# Designing a minibinder against a bacterial thioesterase

The target is a bacterial thioesterase.

Target sequence: MAKIAIRGYHLDAYQHVNNARYLEFLEEARWQYFDNISNAAYQELGISFFIVNININYRLPATLGDVIEIKTEVGKIGNTSMTFNQKIVLDGTDKLICDAAITFVILDQKTEKPIKIDDKVKSLLLKEIAK

Starting binder sequence: GPSKEEYEEKKKEVREVIERAIEILENKKATKEELRKVINELEELADFFEGRDKKIIKLAIKLLISLYEEIIKQ

Predicted structure:
């Protein structure tokens, strides 16, 4: 799980975490979740993950000195897309600061076109998970 | 928490179950029941783990459930 201490450089003029910073926190948490798989997919498997939608909700502001925790879970895996559900809570509590649904497609790097998440793609991803 | 040796043994069990799942996918000889069994085994193993390792196992489970659902619709 990713934890971040809120510092002055995270804040906007109103002394709250800038909305764009939350997207950066969510992205870092996804990299920590998928580090091995994302790198292998890009470099060895000839595929890449491409975000096609972010639904984000700002529930409570984070402020200076807060410690936040980012939780990442796999959601639905469809025929052509994958969804990841993320939420940010105040560390040590259930206070929800932010939640988001992130939708990815898988691109073939050579054609640059989306591909189906079929048996072959699933097998490749499973092989990376098993390493 | 678990010992280092116990943790590594459980990770090995996960790898073995996932490898059986890959064989099912590549050989196309297995029944729906065999795939369901592998999914159930991974779900039980996932309970041992926390954090990133648990989440990675849950990704594997979601991939297999997606496959299972496609098969039962055919």
């Amino acid at each position: 799980m990713a934890k971040i201490a809120i510092r002055g450089y995270h804040l906007d003029a109103y002394q709250h975490v800038n909305n764009a910073r939350y997207l950066e926190f969510l992205e870092e948490a996804r990299w920590q979740y998928f580090d091995n798989i994302s790198n292998a997919a890009y470099q060895e498997l000839g595929i890449s993950f491409f975000i096609v939608n972010i639904n984000i909700n700002y529930r409570l502001p984070a402020t200076l000195g807060d410690v936040i925790e980012i939780k990442t879970e796999v959601g639905k895996i469809g025929n052509t897309s994958m969804t990841f559900n993320q939420k940010i809570v105040l560390d040590g509590t259930d206070k929800l600061i932010c939640d988001a649904a992130i939708t990815f497609v898988i691109l073939d790097q050579k054609t640059e076109k989306p591909i189906k998440i079929d048996d072959k793609v699933k097998s490749l991803l499973l092989k990376e998970i098993a390493k | 928490g678990p010992s280092k040796e116990e943790y590594e043994e459980k990770k090995k069990e996960v790898r073995e179950v996932i490898e059986r799942a890959i064989e099912i996918l590549e050989n196309k000889k297995a029944t729906k029941e065999e795939l369901r069994k592998v999914i159930n085994e991974l779900e039980e193993l996932a309970d041992f783990f926390e954090g990133r390792d648990k989440k990675i196992i849950k990704l594997a489970i979601k991939l297999l459930i997606s496959l299972y659902e496609e098969i039962i619709k055919q």

Every structure and binding outcome here is a computed prediction, not a measurement.

## Step 1: Ile22→Trp

Problem: Should we expect Ile22→Trp to boost binding?

Solution: No, expect a steep decline. Ile22, in the binder's first helix, rests against the target's Leu126 and Lys127. With tryptophan there is no reliable pose, perhaps because its double ring is too bulky.

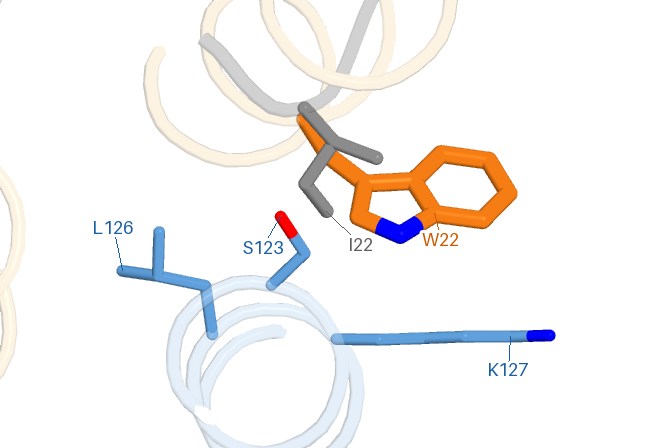
Ile22→Trp beside target Ser123, Leu126 and Lys127, with the old side chain gray, the new one orange and the target's residues blue. The close-ups each come from a single predicted structure, whose polar contacts are dashed; the text follows the consensus of the predictions, so the two can differ.

## Step 2: Arg15→Ile

Problem: With Arg15→Ile, would you predict a stronger or weaker binder?

Solution: Much weaker, by prediction. Arg15, also in the first helix, touches the target's Ala130 and hydrogen-bonds to its backbone. Isoleucine's side chain cannot make that bond, which may be why the model finds no convincing complex.

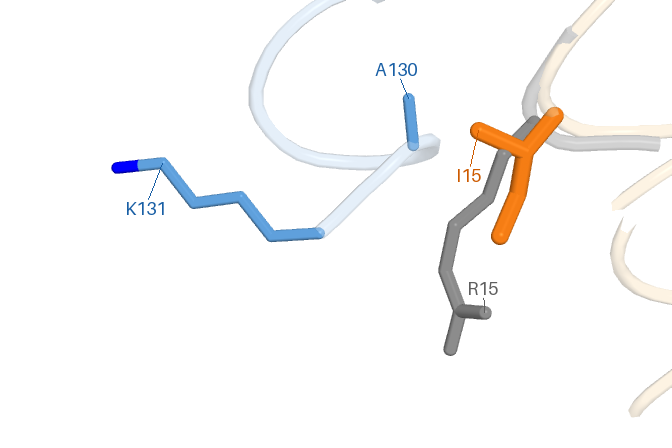
Arg15→Ile with target Ala130 and Lys131.

## Step 3: Ile18→Thr

Problem: Is Ile18→Thr expected to enhance or reduce affinity?

Solution: It is expected to enhance it greatly, and this becomes the best design so far. Both side chains touch the target's Leu126 and Ala130 from the first helix. In the binder's third helix, Arg52 now meets target Tyr33, while Lys55 trades a backbone hydrogen bond to Tyr33 for contact with Phe34 and a salt bridge to Glu73. The smaller threonine may let the binder settle differently.

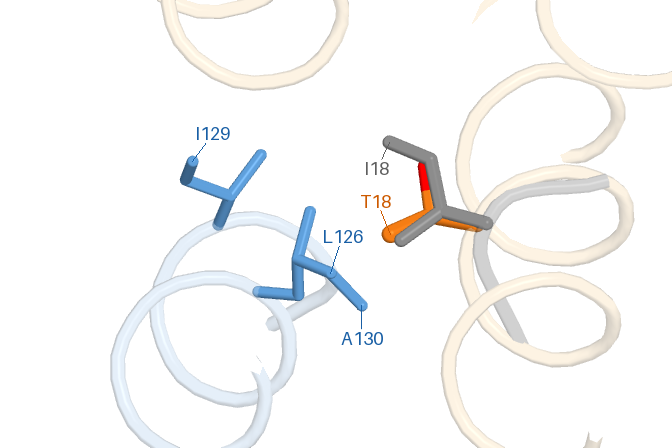
Ile18→Thr with target Leu126, Ile129 and Ala130.

## Step 4: Glu70→Lys

Problem: Is Glu70→Lys likely to make the binder stickier?

Solution: No, likely far less sticky. Glu70, in the third helix, pairs with the target's Lys122 but lies near the like-charged Asp119. Lysine pairs with Asp119 instead, while the binder loses Leu25's contact with Asp119 and Lys55's with Phe34 and Glu73. Relieving one repulsion apparently does not repay these losses.

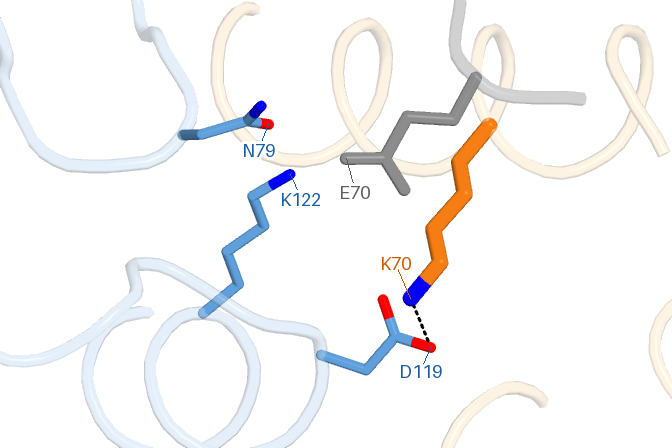
Glu70→Lys with target Asn79, Asp119 and Lys122.

## Step 5: Arg52→Lys

Problem: Should Arg52→Lys go into an affinity-maturation round?

Solution: No; it is predicted to undermine binding badly. The binder's Arg52 hydrogen-bonds to the target's Gln32 backbone, lies against Tyr33 and forms a salt bridge with Asp35. Lysine keeps the charge but yields no dependable pose, suggesting that arginine's broad, flat tip matters.

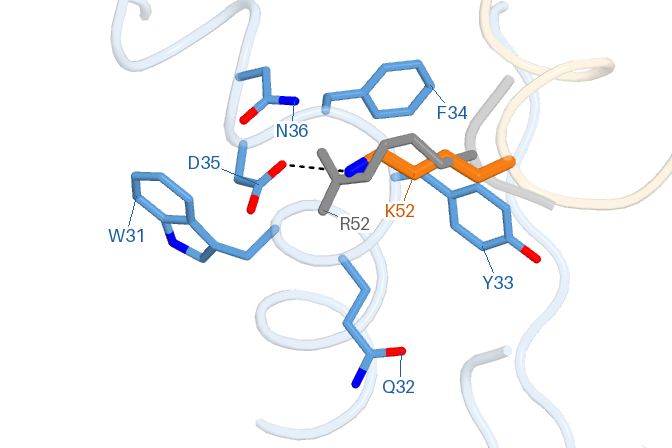
Arg52→Lys with target Trp31 through Asn36.

## Step 6: Leu59→Glu

Problem: Should we expect Leu59→Glu to boost binding?

Solution: No, expect a large drop. Leu59, midway along the binder's third helix, nestles among the target's Phe34, Val74 and Ile129. The variant cannot be placed with confidence, probably because burying a charge in this oily patch is costly.

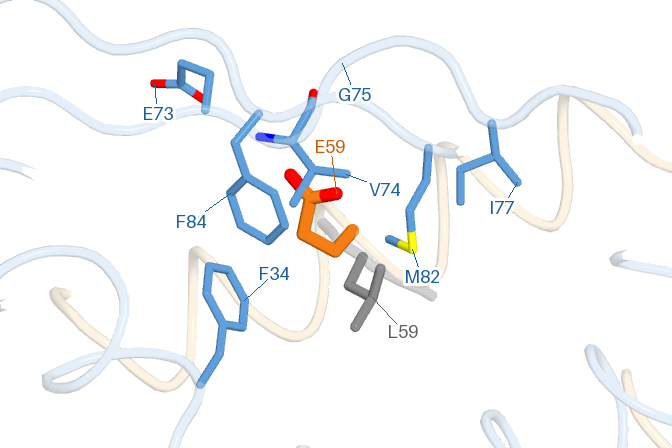
Leu59→Glu, with the variant laid onto the earlier pose, near target Phe34, Val74, Ile77 and Met82.

## Step 7: Lys62→Gln

Problem: If Lys62→Gln were made, would you predict a stronger or weaker binder?

Solution: The prediction is far weaker. Glutamine touches the same target residues as this third-helix lysine: Val74, Gly75 and Ile77. However, binder Arg52 leaves Gln32, Tyr33 and Asp35 for Asn36. That shift may outweigh a new salt bridge from binder Lys58 to target Glu73.

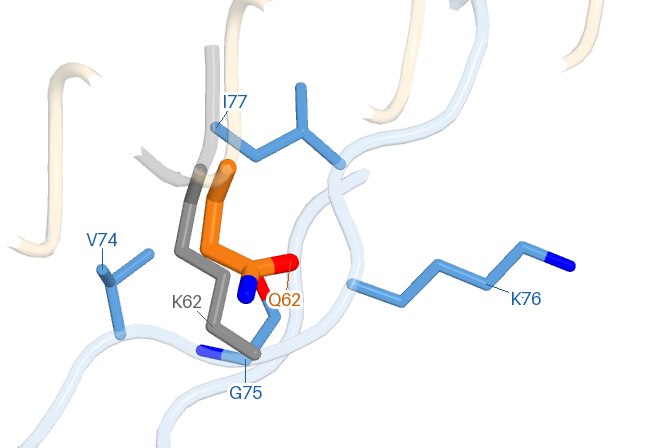
Lys62→Gln with target Val74, Gly75, Lys76 and Ile77.

## Step 8: Ile56→Tyr

Problem: Is Ile56→Tyr expected to enhance or reduce affinity?

Solution: It is expected to reduce it sharply. From the third helix, Ile56 touches the target's Phe34, Ile37 and Ile129, and tyrosine keeps only the first two. Its large, polar-tipped ring may fit this hydrophobic spot poorly.

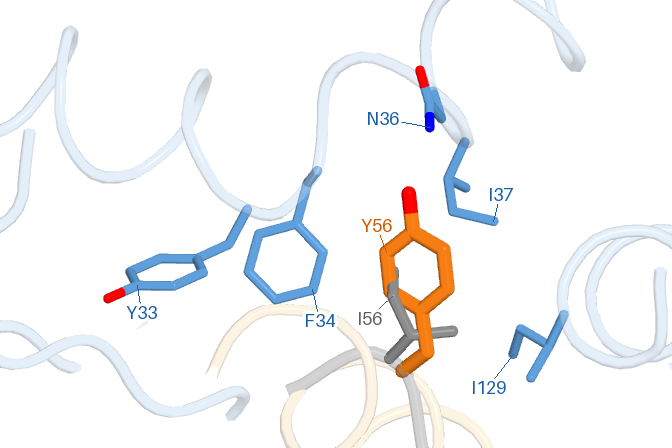
Ile56→Tyr with target Tyr33, Phe34, Ile37 and Ile129.

## Step 9: Lys55→Arg

Problem: Is Lys55→Arg likely to make the binder stickier?

Solution: No, likely much less sticky. The binder's Lys55 runs along target Tyr33 and Phe34, hydrogen-bonds to the Thr72 backbone and pairs with Glu73. Arginine gives no trustworthy pose despite its matching charge, so its wider tip may not fit.

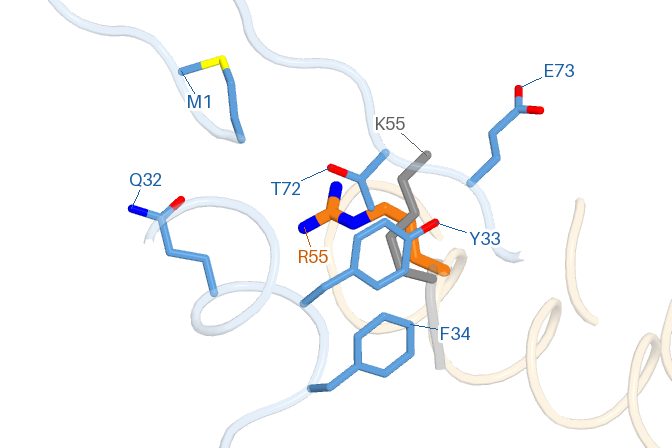
Lys55→Arg with target Tyr33, Phe34, Thr72 and Glu73.

## Step 10: Leu25→Met

Problem: Should Leu25→Met go into an affinity-maturation round?

Solution: No; predicted binding falls a long way. Leu25, in the first helix, meets the target's Asp119, Lys122 and Ser123. Methionine keeps Lys122 and reaches Leu126 but leaves the other two. Leucine's branched shape may fill this space better than a flexible chain.

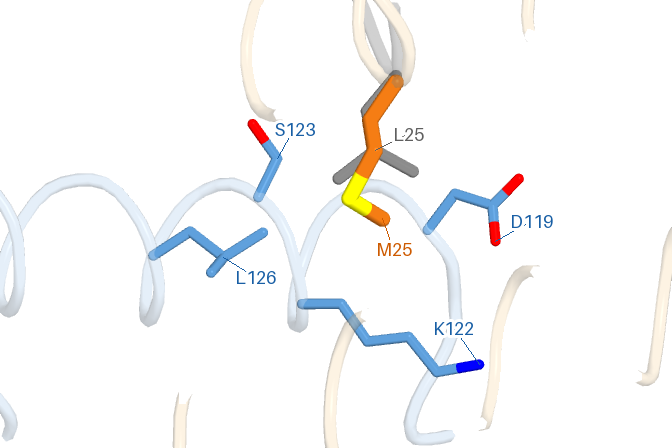
Leu25→Met with target Asp119, Lys122, Ser123 and Leu126.

## Step 11: Lys62→Arg

Problem: Should we expect Lys62→Arg to boost binding?

Solution: No, expect a marked decline. Arginine preserves the charge and the contacts with target Val74, Gly75 and Ile77, and binder Lys58 gains a bridge to Glu73. Yet binder Arg52 again leaves Gln32 and Tyr33 for Asn36, and Arg15 loses its packing against target Ala130. The local contacts do not explain why lysine is preferred.

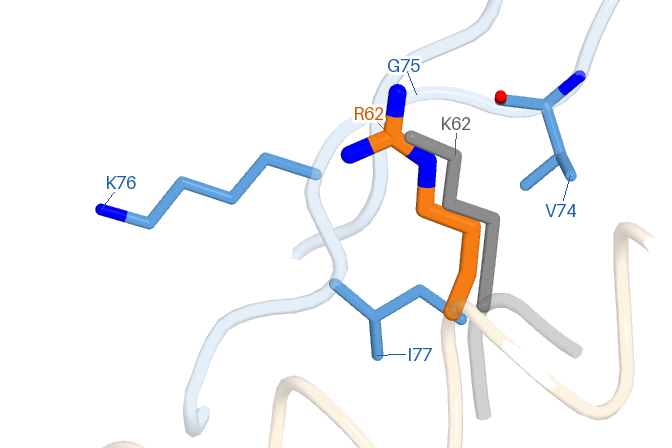
Lys62→Arg with target Val74, Gly75, Lys76 and Ile77.

## Step 12: Arg52→Gln

Problem: With Arg52→Gln, would you predict a stronger or weaker binder?

Solution: Far weaker in the model, with no credible pose. Glutamine is shorter and cannot form the salt bridge to target Asp35. Since lysine also fared poorly, engaging Gln32, Tyr33 and Asp35 together seems to take both arginine's charge and its shape.

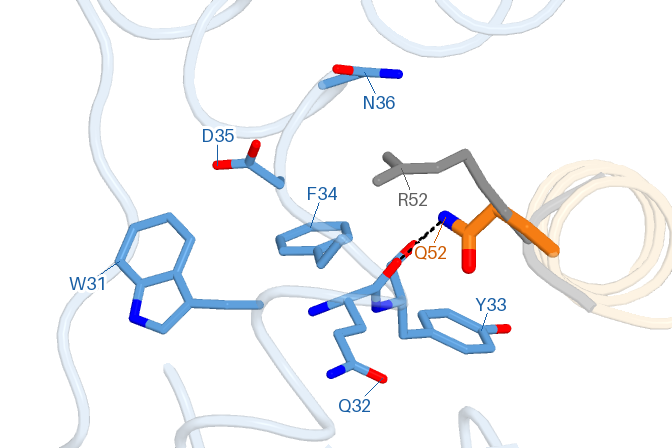
Arg52→Gln with target Trp31 through Asn36.

## Step 13: Glu70→Leu

Problem: Is Glu70→Leu expected to enhance or reduce affinity?

Solution: A large reduction is expected. The binder adopts a different pose, with leucine against the target's Ile77. Both replacements at this position give up the salt bridge to target Lys122, which suggests that it helps hold the binder in place.

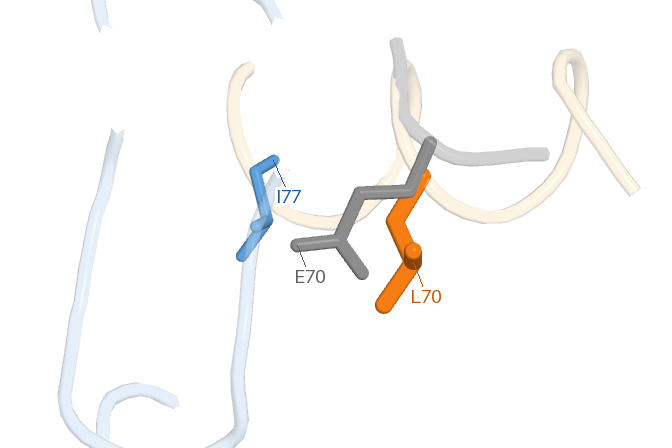
Glu70→Leu near target Ile77, with the old binder laid onto the new pose.

## Step 14: Ala60→Asn

Problem: Is Ala60→Asn likely to make the binder stickier?

Solution: No, likely far less sticky. Ala60, in the third helix, sits against the target's Ile129. Asparagine leaves the pose uncertain, plausibly because it pushes a larger, polar group into a tight nonpolar space.

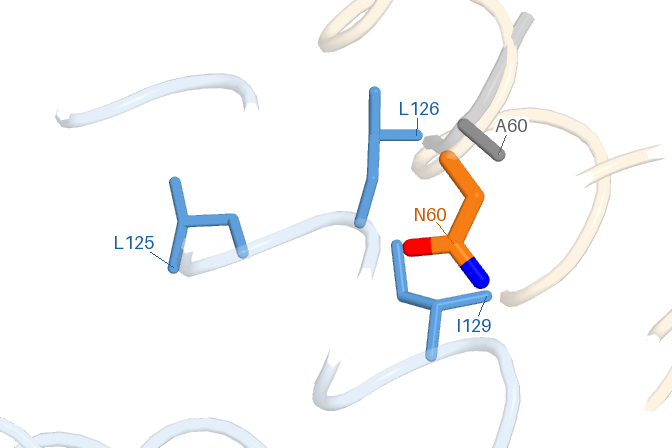
Ala60→Asn, with the variant laid onto the earlier pose, near target Leu125, Leu126 and Ile129.

## Step 15: Ile56→Leu

Problem: Should Ile56→Leu go into an affinity-maturation round?

Solution: Yes; it is predicted to boost binding, and it joins Thr18 in the best design so far. Leucine keeps target Phe34 and Ile37, and binder Arg52 gains a hydrogen bond to the Tyr33 backbone. Leucine loses Ile129 just as tyrosine did, so that loss alone cannot explain tyrosine's result. A compact aliphatic shape probably makes the difference.

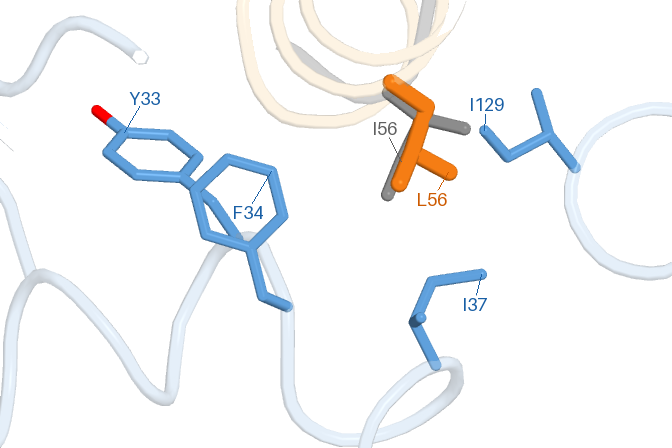
Ile56→Leu with target Tyr33, Phe34, Ile37 and Ile129.

## Step 16: Lys55→Gln

Problem: Should we expect Lys55→Gln to boost binding?

Solution: No, expect about the same, so lysine stays. Glutamine gives up the salt bridge to target Glu73 and the Phe34 contact, but touches Tyr33, Thr72 and Glu73 and hydrogen-bonds to the backbone of Val74 instead of Thr72. Binder Leu56 and Leu59 each swap a hydrophobic partner, and Arg52 loses its bridge to target Asp35. The trades seem to balance, so charge appears dispensable at position 55.

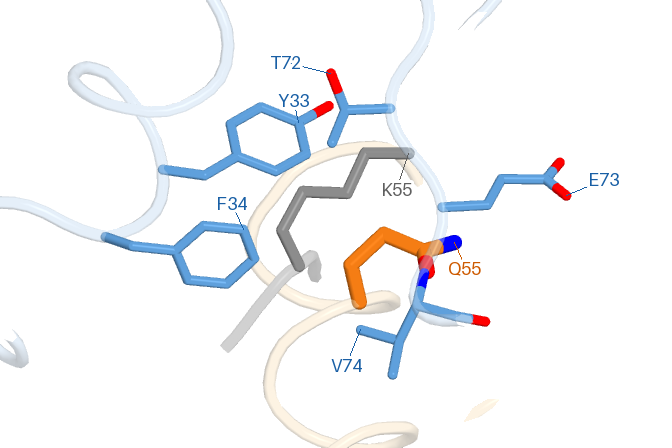
Lys55→Gln with target Tyr33, Phe34, Thr72, Glu73 and Val74.

## Step 17: Leu67→Glu

Problem: If Leu67→Glu were made, would you predict a stronger or weaker binder?

Solution: Much weaker, the model predicts. Leu67, in the third helix, leans on the target's Lys122, and glutamate makes a salt bridge there. But binder Arg52 slips from target Gln32 and Tyr33 toward Asn36. Extra negative charge near target Asp119 and binder Glu70 may also hurt.

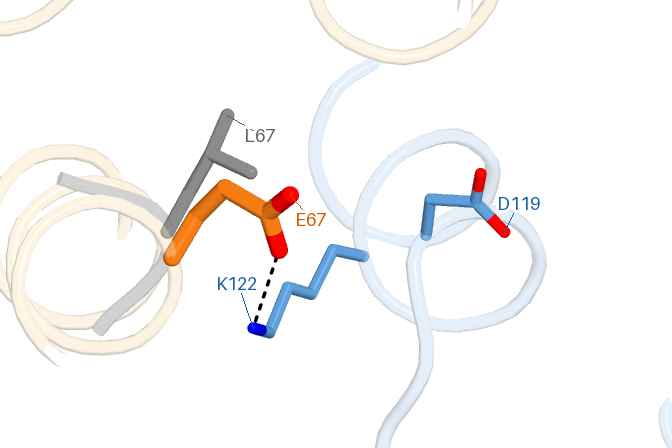
Leu67→Glu with target Asp119 and Lys122.

## Step 18: Leu67→Thr

Problem: Is Leu67→Thr expected to enhance or reduce affinity?

Solution: It is expected to enhance it, and the change is kept. Threonine replaces leucine's packing with hydrogen bonds to the target's Asp119 and Lys122, although binder Leu25 loses touch with Ser123. A neutral hydroxyl can both donate and accept, which probably suits these oppositely charged partners.

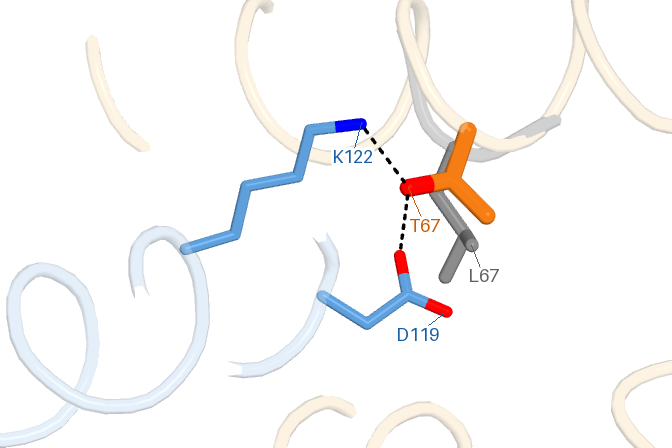
Leu67→Thr with target Asp119 and Lys122.

## The final design

The best design overall carries Ile18→Thr + Ile56→Leu + Leu67→Thr. It is predicted to bind far better than the start, with a confidently modelled interface.

Final binder sequence: GPSKEEYEEKKKEVREVTERAIEILENKKATKEELRKVINELEELADFFEGRDKKLIKLAIKLLISTYEEIIKQ

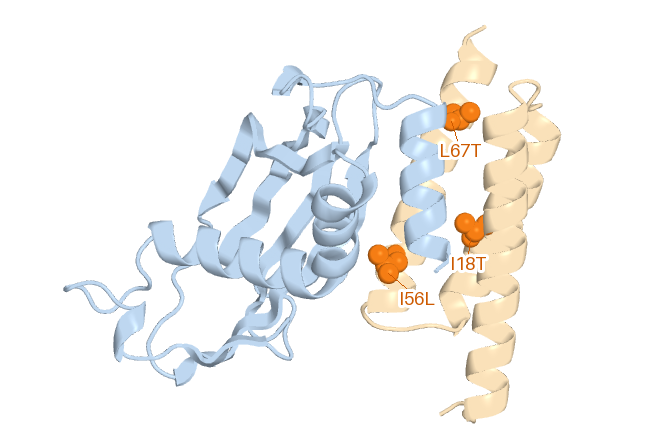
The final complex, with the target pale blue, the binder pale orange and the changed side chains as orange spheres.

## What this target wants from a binder

The predictions favor a compact hydrophobic center on the binder's third helix: Leu56, Leu59 and Ala60 against the target's Phe34, Ile37, Val74 and Ile129. On the first helix they favor threonine at 18, with Arg15, Ile22 and Leu25 retained along the target helix from Asp119 to Ala130.

Around that center, they favor arginine at binder position 52 for target Gln32, Tyr33 and Asp35, lysine or glutamine at 55, and lysine at 62. Facing target Asp119 and Lys122, they favor threonine at 67 and glutamate at 70. The binder's Glu26, Leu63 and Ser66 also make contacts, but no step tests them.

The predictions argue against large rings at 22 and 56, against charged or polar groups at 59 and 60, and against swapping lysine and arginine at 52, 55 or 62. They also disfavor a new salt bridge when it comes with lost contacts elsewhere, especially those of the binder's Arg52.